Interviewer: The target is a CdiI immunity protein domain-containing protein from Rhodocyclales: MSNTAYPQLEQLLSGYFHQDWCEDHDTDGEVLTDYVQSTWRDEVMQSIDQLDRYLRDHPTELLAAFERDFTPMVVIGEGDDEARRWLQSARDQLAAQLESAPVRPGAEN

The starting binder is a nanobody: QVQLQESGGGLVQPGGSLRLSCIASGRTSSIRTVGWFRQVPGKERTFVSGINWVGDNTYYVNSVKGRFTISRDRAKNTVYLQMNSLKPEDTAVYYCAALVGGTSPIYWGQGTQVTVSS

The predicted pose of the binder on its target:
Amino acid sequence: MSNTAYPQLEQLLSGYFHQDWCEDHDTDGEVLTDYVQSTWRDEVMQSIDQLDRYLRDHPTELLAAFERDFTPMVVIGEGDDEARRWLQSARDQLAAQLESAPVRPGAEN
Amino acid sequence: QVQLQESGGGLVQPGGSLRLSCIASGRTSSIRTVGWFRQVPGKERTFVSGINWVGDNTYYVNSVKGRFTISRDRAKNTVYLQMNSLKPEDTAVYYCAALVGGTSPIYWGQGTQVTVSS
Repeated sequence: MSNTAYPQLEQLLSGYFHQDWCEDHDTDGEVLTDYVQSTWRDEVMQSIDQLDRYLRDHPTELLAAFERDFTPMVVIGEGDDEARRWLQSARDQLAAQLESAPVRPGAEN
Repeated sequence: QVQLQESGGGLVQPGGSLRLSCIASGRTSSIRTVGWFRQVPGKERTFVSGINWVGDNTYYVNSVKGRFTISRDRAKNTVYLQMNSLKPEDTAVYYCAALVGGTSPIYWGQGTQVTVSS
């Protein structure tokens, strides 16, 4: 499936930005904060890495790819420039809040 | 607030199987992710497997991949861990944990003992 390359982005963009997200949150920034605070820190780091990769993988036709890949309920813009700015801003907001994500207890081999 | 209750532990021979259940109650609509952890006396709790509450993403530590399967029944607010091909090193107290977000603590169940011994 198209989302096997970006599983953490799918969790954020399709899971946290679900069809009723505006009923639970006033802004998209509040959804990003909810994601960071309810997601293990190593998984948030993965989503940051996947956002960076997604932006690099789509130098053109970004908005069309984004809508096709995630079927999102959040509007991120009306063209590639606005979509790129939104995704970059989301990435930066996750990075800025990374320390608030809980650390997964322990590790195995 | 969320409460978690594990069940399904027990004594089993090497190569055997068990299915653990984690039943959530309380404000279950706030749950974002659920995971299984295990602890051997004198050691820290370690991650075993996890599932996101929205979507189908599942996660496994390498030592259990191919042997353990995490799943959920959303209607019953229950997460399962099917443990196959059990080994003595799988012996531990198994805990489920939930993340709900905000400044909330990690919610833990009280644990269920799994013992794999011949």

Where do they meet?

Designer: On a site made of helices and loops, with residues numbered sequentially along each chain. The binder's CDR2 lies against the target's helical stretch from P7 to G15. CDR1 and CDR3 approach the target's D34 to W40, and the framework meets its W40 and a loop running from P102 to E108. However reasonable they look, all the structures and effects on binding here are predictions, not measurements.

Interviewer: The first trial pairs R32K in CDR1 with L99Y in CDR3. What happens?

Designer: The modelled interface deteriorates sharply. The binder's R32 rests against the target's Y16 and S38 and forms a salt bridge with D34, while the binder's L99 nestles among the target's S38, T39, W40 and P102. Lysine keeps the charge but lacks arginine's flat guanidinium group, and tyrosine is bulkier than leucine. The variant has no reliable placement, and this trial cannot separate the substitutions.

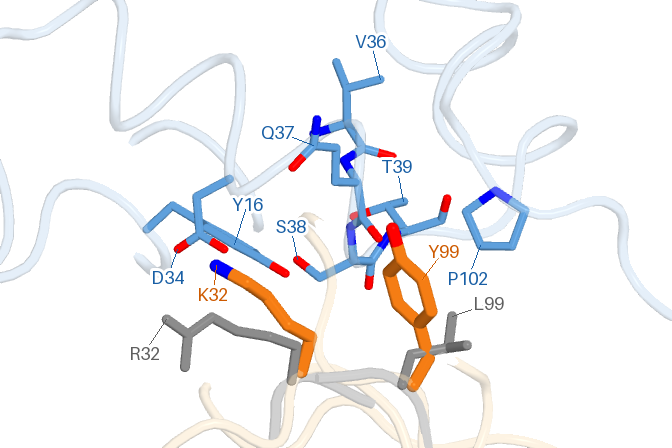
R32K and L99Y overlaid on the earlier pose near the target's Y16, D34, S38 and P102, with old side chains gray, new ones orange and target residues blue. Here and below, any dashes link polar atoms that lie close in one sampled model; the text follows the consensus of the predictions, so the two can differ.

Interviewer: What about G102S with I106Y, both in CDR3?

Designer: Together they are predicted to destabilize the complex greatly. The binder's G102 makes a backbone hydrogen bond to the target's Q37, and the binder's I106 touches the target's W40. Serine could restrict the loop, or tyrosine could crowd the tryptophan, but the model finds no dependable arrangement to show which matters.

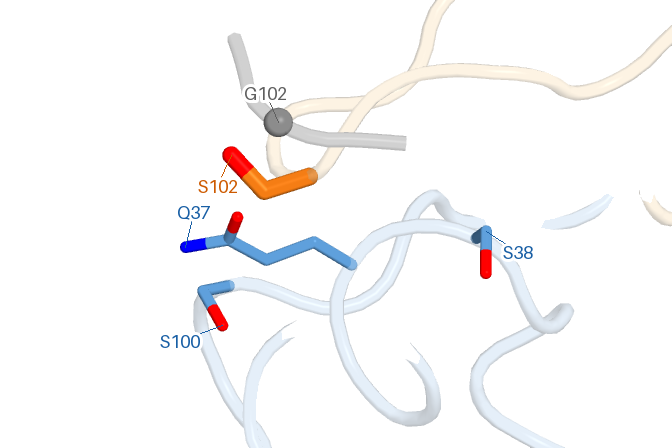
G102S overlaid on the earlier pose, with the target's Q37, S38 and S100.

Interviewer: And Y59D, in CDR2?

Designer: That design is more likely to bind, by the model, and becomes the baseline. The contacts don't explain why. Tyrosine hydrogen-bonds to the target's Q8 and leans on its E43, whereas aspartate gives up both and puts a negative charge near that glutamate. The binder's V54 also loses its backbone hydrogen bond to the target's Q11.

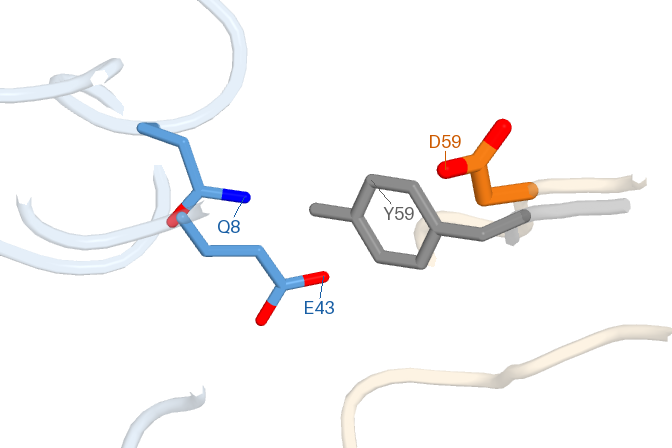
Y59D beside the target's Q8 and E43.

Interviewer: With D59 in place, how does L99V fare?

Designer: It is far less likely to bind, by the model, and has no convincing position on the target. Valine is hydrophobic too, but shorter and branched next to the backbone. It probably cannot fill the space leucine occupies among the target's S38, T39, W40 and P102.

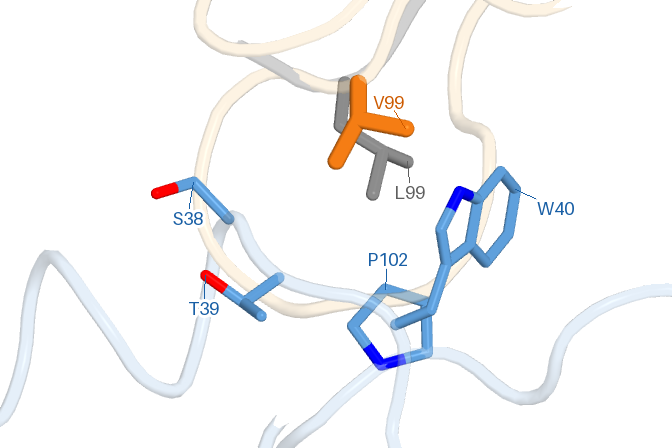
L99V overlaid on the earlier pose, with the target's S38, T39, W40 and P102.

Interviewer: What does V54T do in CDR2?

Designer: The modelled interface deteriorates severely. Valine lies against the target's G15, where the lack of a side chain leaves room for close packing. Threonine has a similar shape but replaces a methyl with a hydroxyl, which may suit that spot poorly. This is an inference, since the variant's placement is uncertain.

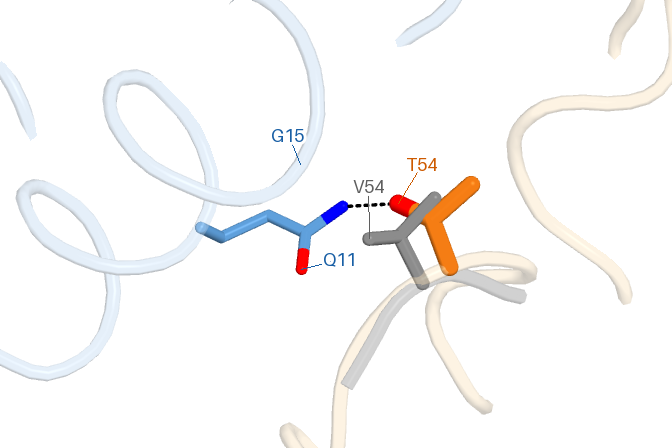
V54T with the target's Q11 and G15.

Interviewer: And V54L together with its neighbor G55S?

Designer: The pair is predicted to stabilize the complex and joins D59 in the baseline. Leucine extends the contact from the target's G15 to Q11 and Y16, and its backbone hydrogen-bonds to Q11. Where glycine has no lasting contact, serine meets the target's E10 and Q11, hydrogen-bonding to Q11 through both backbone and side chain.

Elsewhere, the binder's R32 trades its salt bridge for a backbone hydrogen bond to the target's Q11, and the binder's D59 no longer sits close to the target's E43. The framework's T46 now touches the target's G106, with which the framework's F47 forms a backbone-to-backbone hydrogen bond. A closer fit around Q11 is a plausible reason for the gain, though neither substitution can take the credit alone.

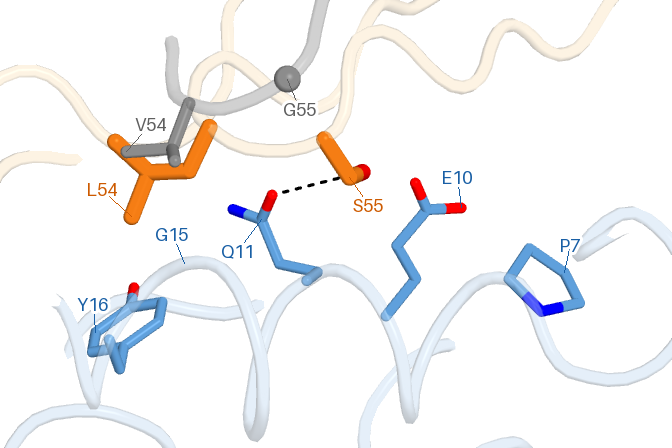
V54L and G55S with the target's P7, E10, Q11, G15 and Y16.

Interviewer: Also in CDR2, what comes of N52I?

Designer: A large predicted destabilization, with no trustworthy docking. In this baseline the binder's N52 hydrogen-bonds to the target's Q8 and E43 and sits against Q11. Isoleucine's side chain cannot make those bonds, so it probably leaves polar groups without a partner.

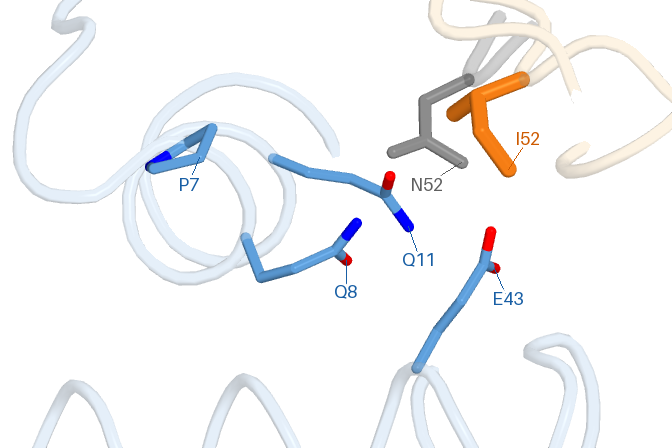
N52I with the target's P7, Q8, Q11 and E43.

Interviewer: What about S55L in CDR2 with G101S in CDR3?

Designer: The modelled interface is about as good as before, so the baseline stays. Leucine gives up serine's hydrogen bonds to the target's Q11 and lies against E10, S14 and G15. The binder's G101 only grazes the target's D34 and S38, while serine there hydrogen-bonds to D34. The binder's R32 regains its salt bridge but loses its bond to Q11, and the binder's N52 loses its bonds to Q8 and E43. These gains and losses may cancel.

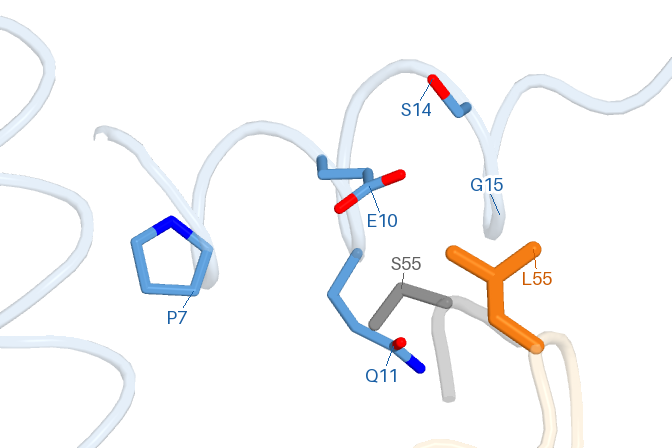
S55L with the target's P7, E10, Q11, S14 and G15.

Interviewer: How does R32S affect things?

Designer: By the model, binding becomes much less likely, and no clear pose emerges. The binder's R32 bonds to the target's Q11 through the backbone and lies along Y16 and S38. Serine is probably too short to preserve that packing, and it has no positive charge to offer the target's nearby D34.

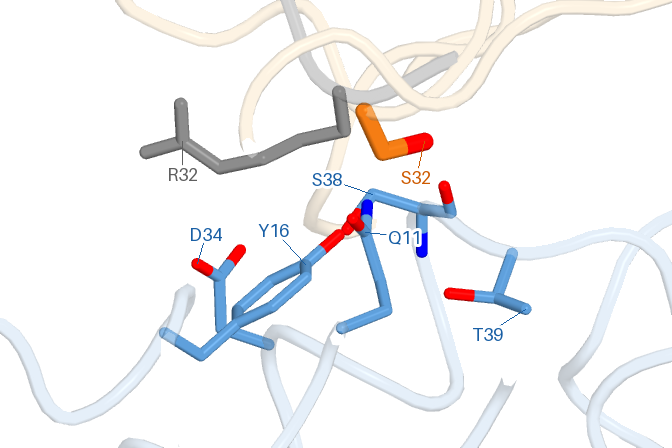
R32S overlaid on the earlier pose, with the target's Q11, Y16, D34, S38 and T39.

Interviewer: And L99W?

Designer: The modelled interface deteriorates drastically, and the binder cannot be placed with confidence. Tryptophan's large, rigid rings may not fit where leucine lies between the target's S38 to W40 segment and P102. Since valine also fares badly, both too little and too much bulk seem costly.

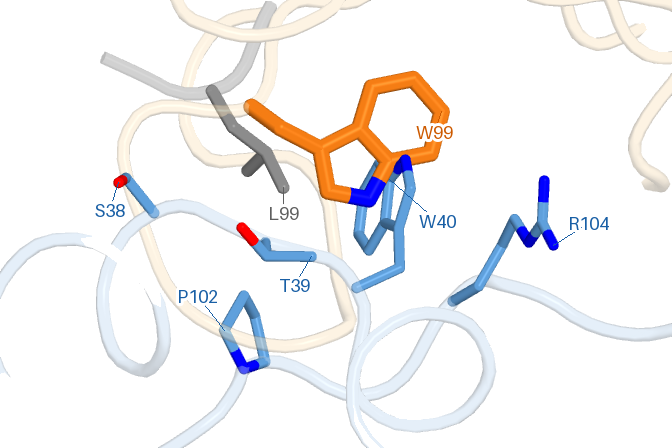
L99W overlaid on the earlier pose, with the target's S38, T39, W40, P102 and R104.

Interviewer: What does R32Q give?

Designer: It is predicted to destabilize the complex heavily, leaving the pose unresolved. Glutamine is longer than serine but still neutral and shorter than arginine. Taken together, the results suggest that arginine's reach along the target's Y16 and S38 matters, perhaps along with its charge.

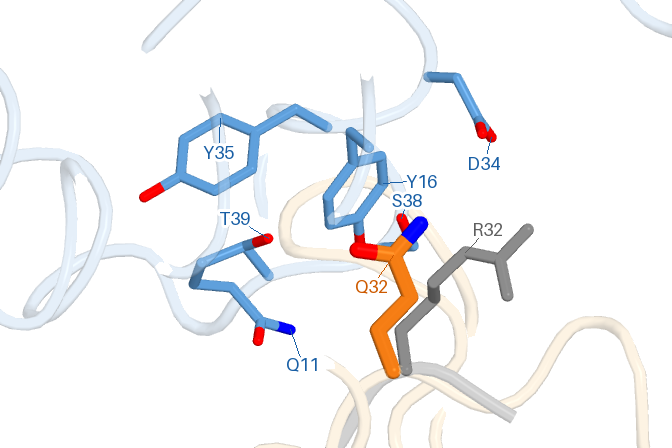
R32Q overlaid on the earlier pose, with the target's Q11, Y16, D34, Y35, S38 and T39.

Interviewer: In CDR3, what about I106D?

Designer: This variant is far less likely to bind, by the model. Isoleucine gives the target's W40 a nonpolar surface to rest against, whereas aspartate is charged and costly to shield from water. That mismatch is a likely cause, although there is no reliable pose to confirm it.

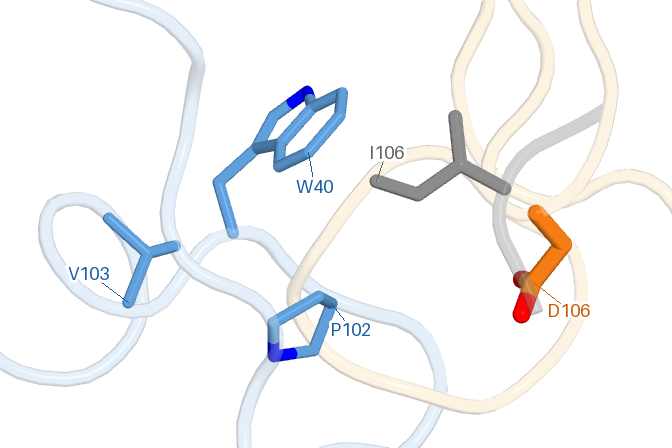
I106D overlaid on the earlier pose, with the target's W40, P102 and V103.

Interviewer: How do N52S and L99Q do together?

Designer: The modelled interface deteriorates greatly, with no settled placement. Serine may be too short to link the target's Q8 and E43 as asparagine does. Glutamine brings a polar amide to leucine's spot by the target's W40 and P102. Either or both could be responsible.

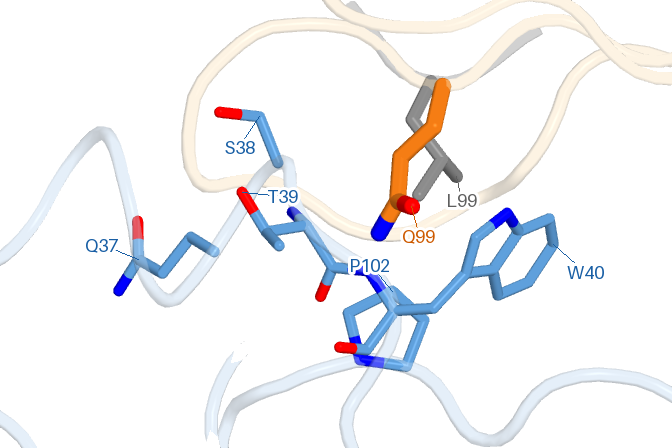
L99Q overlaid on the earlier pose, with the target's Q37, S38, T39, W40 and P102.

Interviewer: And S104E, in the binder's CDR3?

Designer: It is predicted to destabilize the complex, plainly but not drastically. Neither serine nor glutamate keeps a contact with the target, so the effect looks indirect. The binder's R32, F47 and N52 lose hydrogen bonds to the target's Q11, G106 and Q8 respectively, and the binder's D59 is again close to the target's E43. R32 recovers its salt bridge and the binder's P105 meets the target's P102, but these apparently do not compensate.

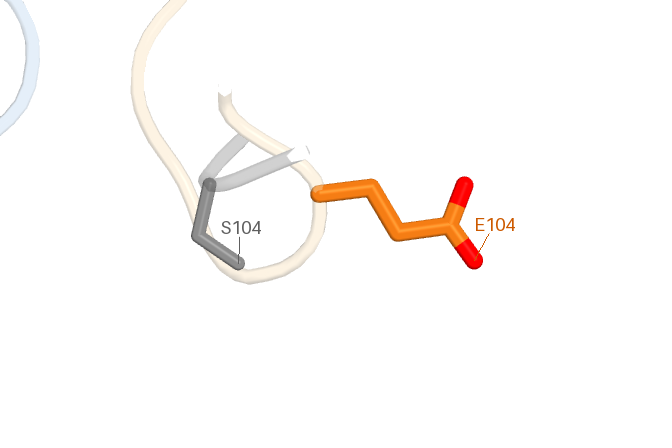
S104E with the old binder overlaid on the new pose, and no target residue near enough to draw.

Interviewer: What happens with L99Y by itself?

Designer: Binding is much less likely, by the model, and the pose is again undetermined. Like tryptophan, tyrosine is probably a poor shape for leucine's place by the target's W40 and P102. It is damaging alone on this baseline, so the first trial cannot tell us whether lysine is tolerated at the binder's position 32.

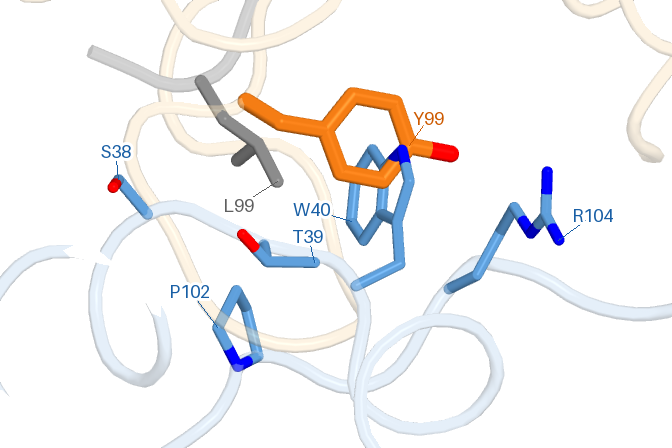
L99Y overlaid on the earlier pose, with the target's S38, T39, W40, P102 and R104.

Interviewer: And L99I?

Designer: The modelled interface deteriorates sharply, although this variant does have a pose. Isoleucine still touches the target's S38, W40 and P102, but misses T39. The binder's T46 and F47 lose hold of the target's G106, the binder's R32 swaps its Q11 bond for the D34 salt bridge, and the binder's D59 approaches the target's E43. A new hydrogen bond joins the binder's T33 to the backbone of the target's S38. Since isoleucine and leucine are the same size, the branching pattern itself seems to matter.

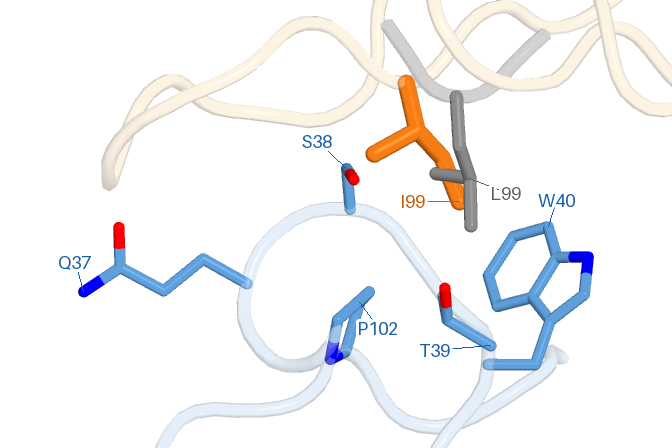
L99I with the target's Q37, S38, T39, W40 and P102.

Interviewer: Which design comes out best overall?

Designer: The one carrying Y59D, V54L and G55S. By the model it is far more likely to bind than the start, though confidence in its interface is only moderate.

Its sequence is: QVQLQESGGGLVQPGGSLRLSCIASGRTSSIRTVGWFRQVPGKERTFVSGINWLSDNTDYVNSVKGRFTISRDRAKNTVYLQMNSLKPEDTAVYYCAALVGGTSPIYWGQGTQVTVSS

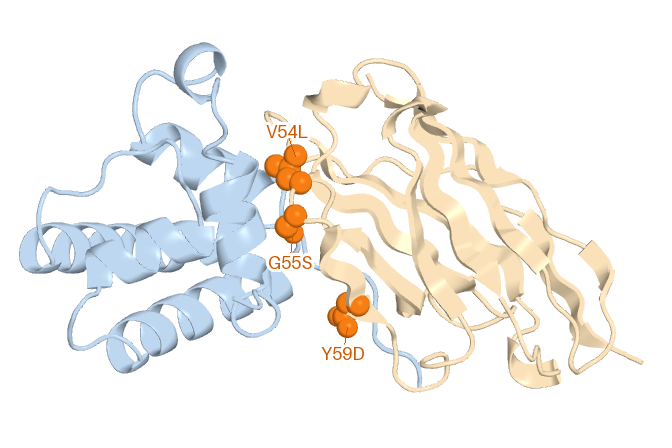
The whole final complex, with the target pale blue, the binder pale orange and the side chains changed by V54L, G55S and Y59D as orange spheres.

Interviewer: So what does this target want from a binder?

Designer: The predictions favor leucine at binder position 99, fitted against the target's S38 to W40 and P102, and arginine at 32, along the target's Y16 and S38. They favor nonpolar I106 on the binder against the target's W40. In CDR2, they favor N52 hydrogen-bonding to the target's Q8 and E43, and the pairing of hydrophobic L54 with small, polar S55 around Q11, though leucine at 55 is tolerated alongside S101. Aspartate is preferred to tyrosine at 59, for unclear reasons.

The framework contributes too, with F37, T46, F47 and W108 against the target's R104 to E108 loop and R38 and S63 bonding to its E108, although no trial substitutes them.

On the binder, the predictions argue against smaller, aromatic or differently branched side chains at 99, shorter neutral ones at 32, isoleucine at 52, threonine at 54, and acidic residues at 104 or 106.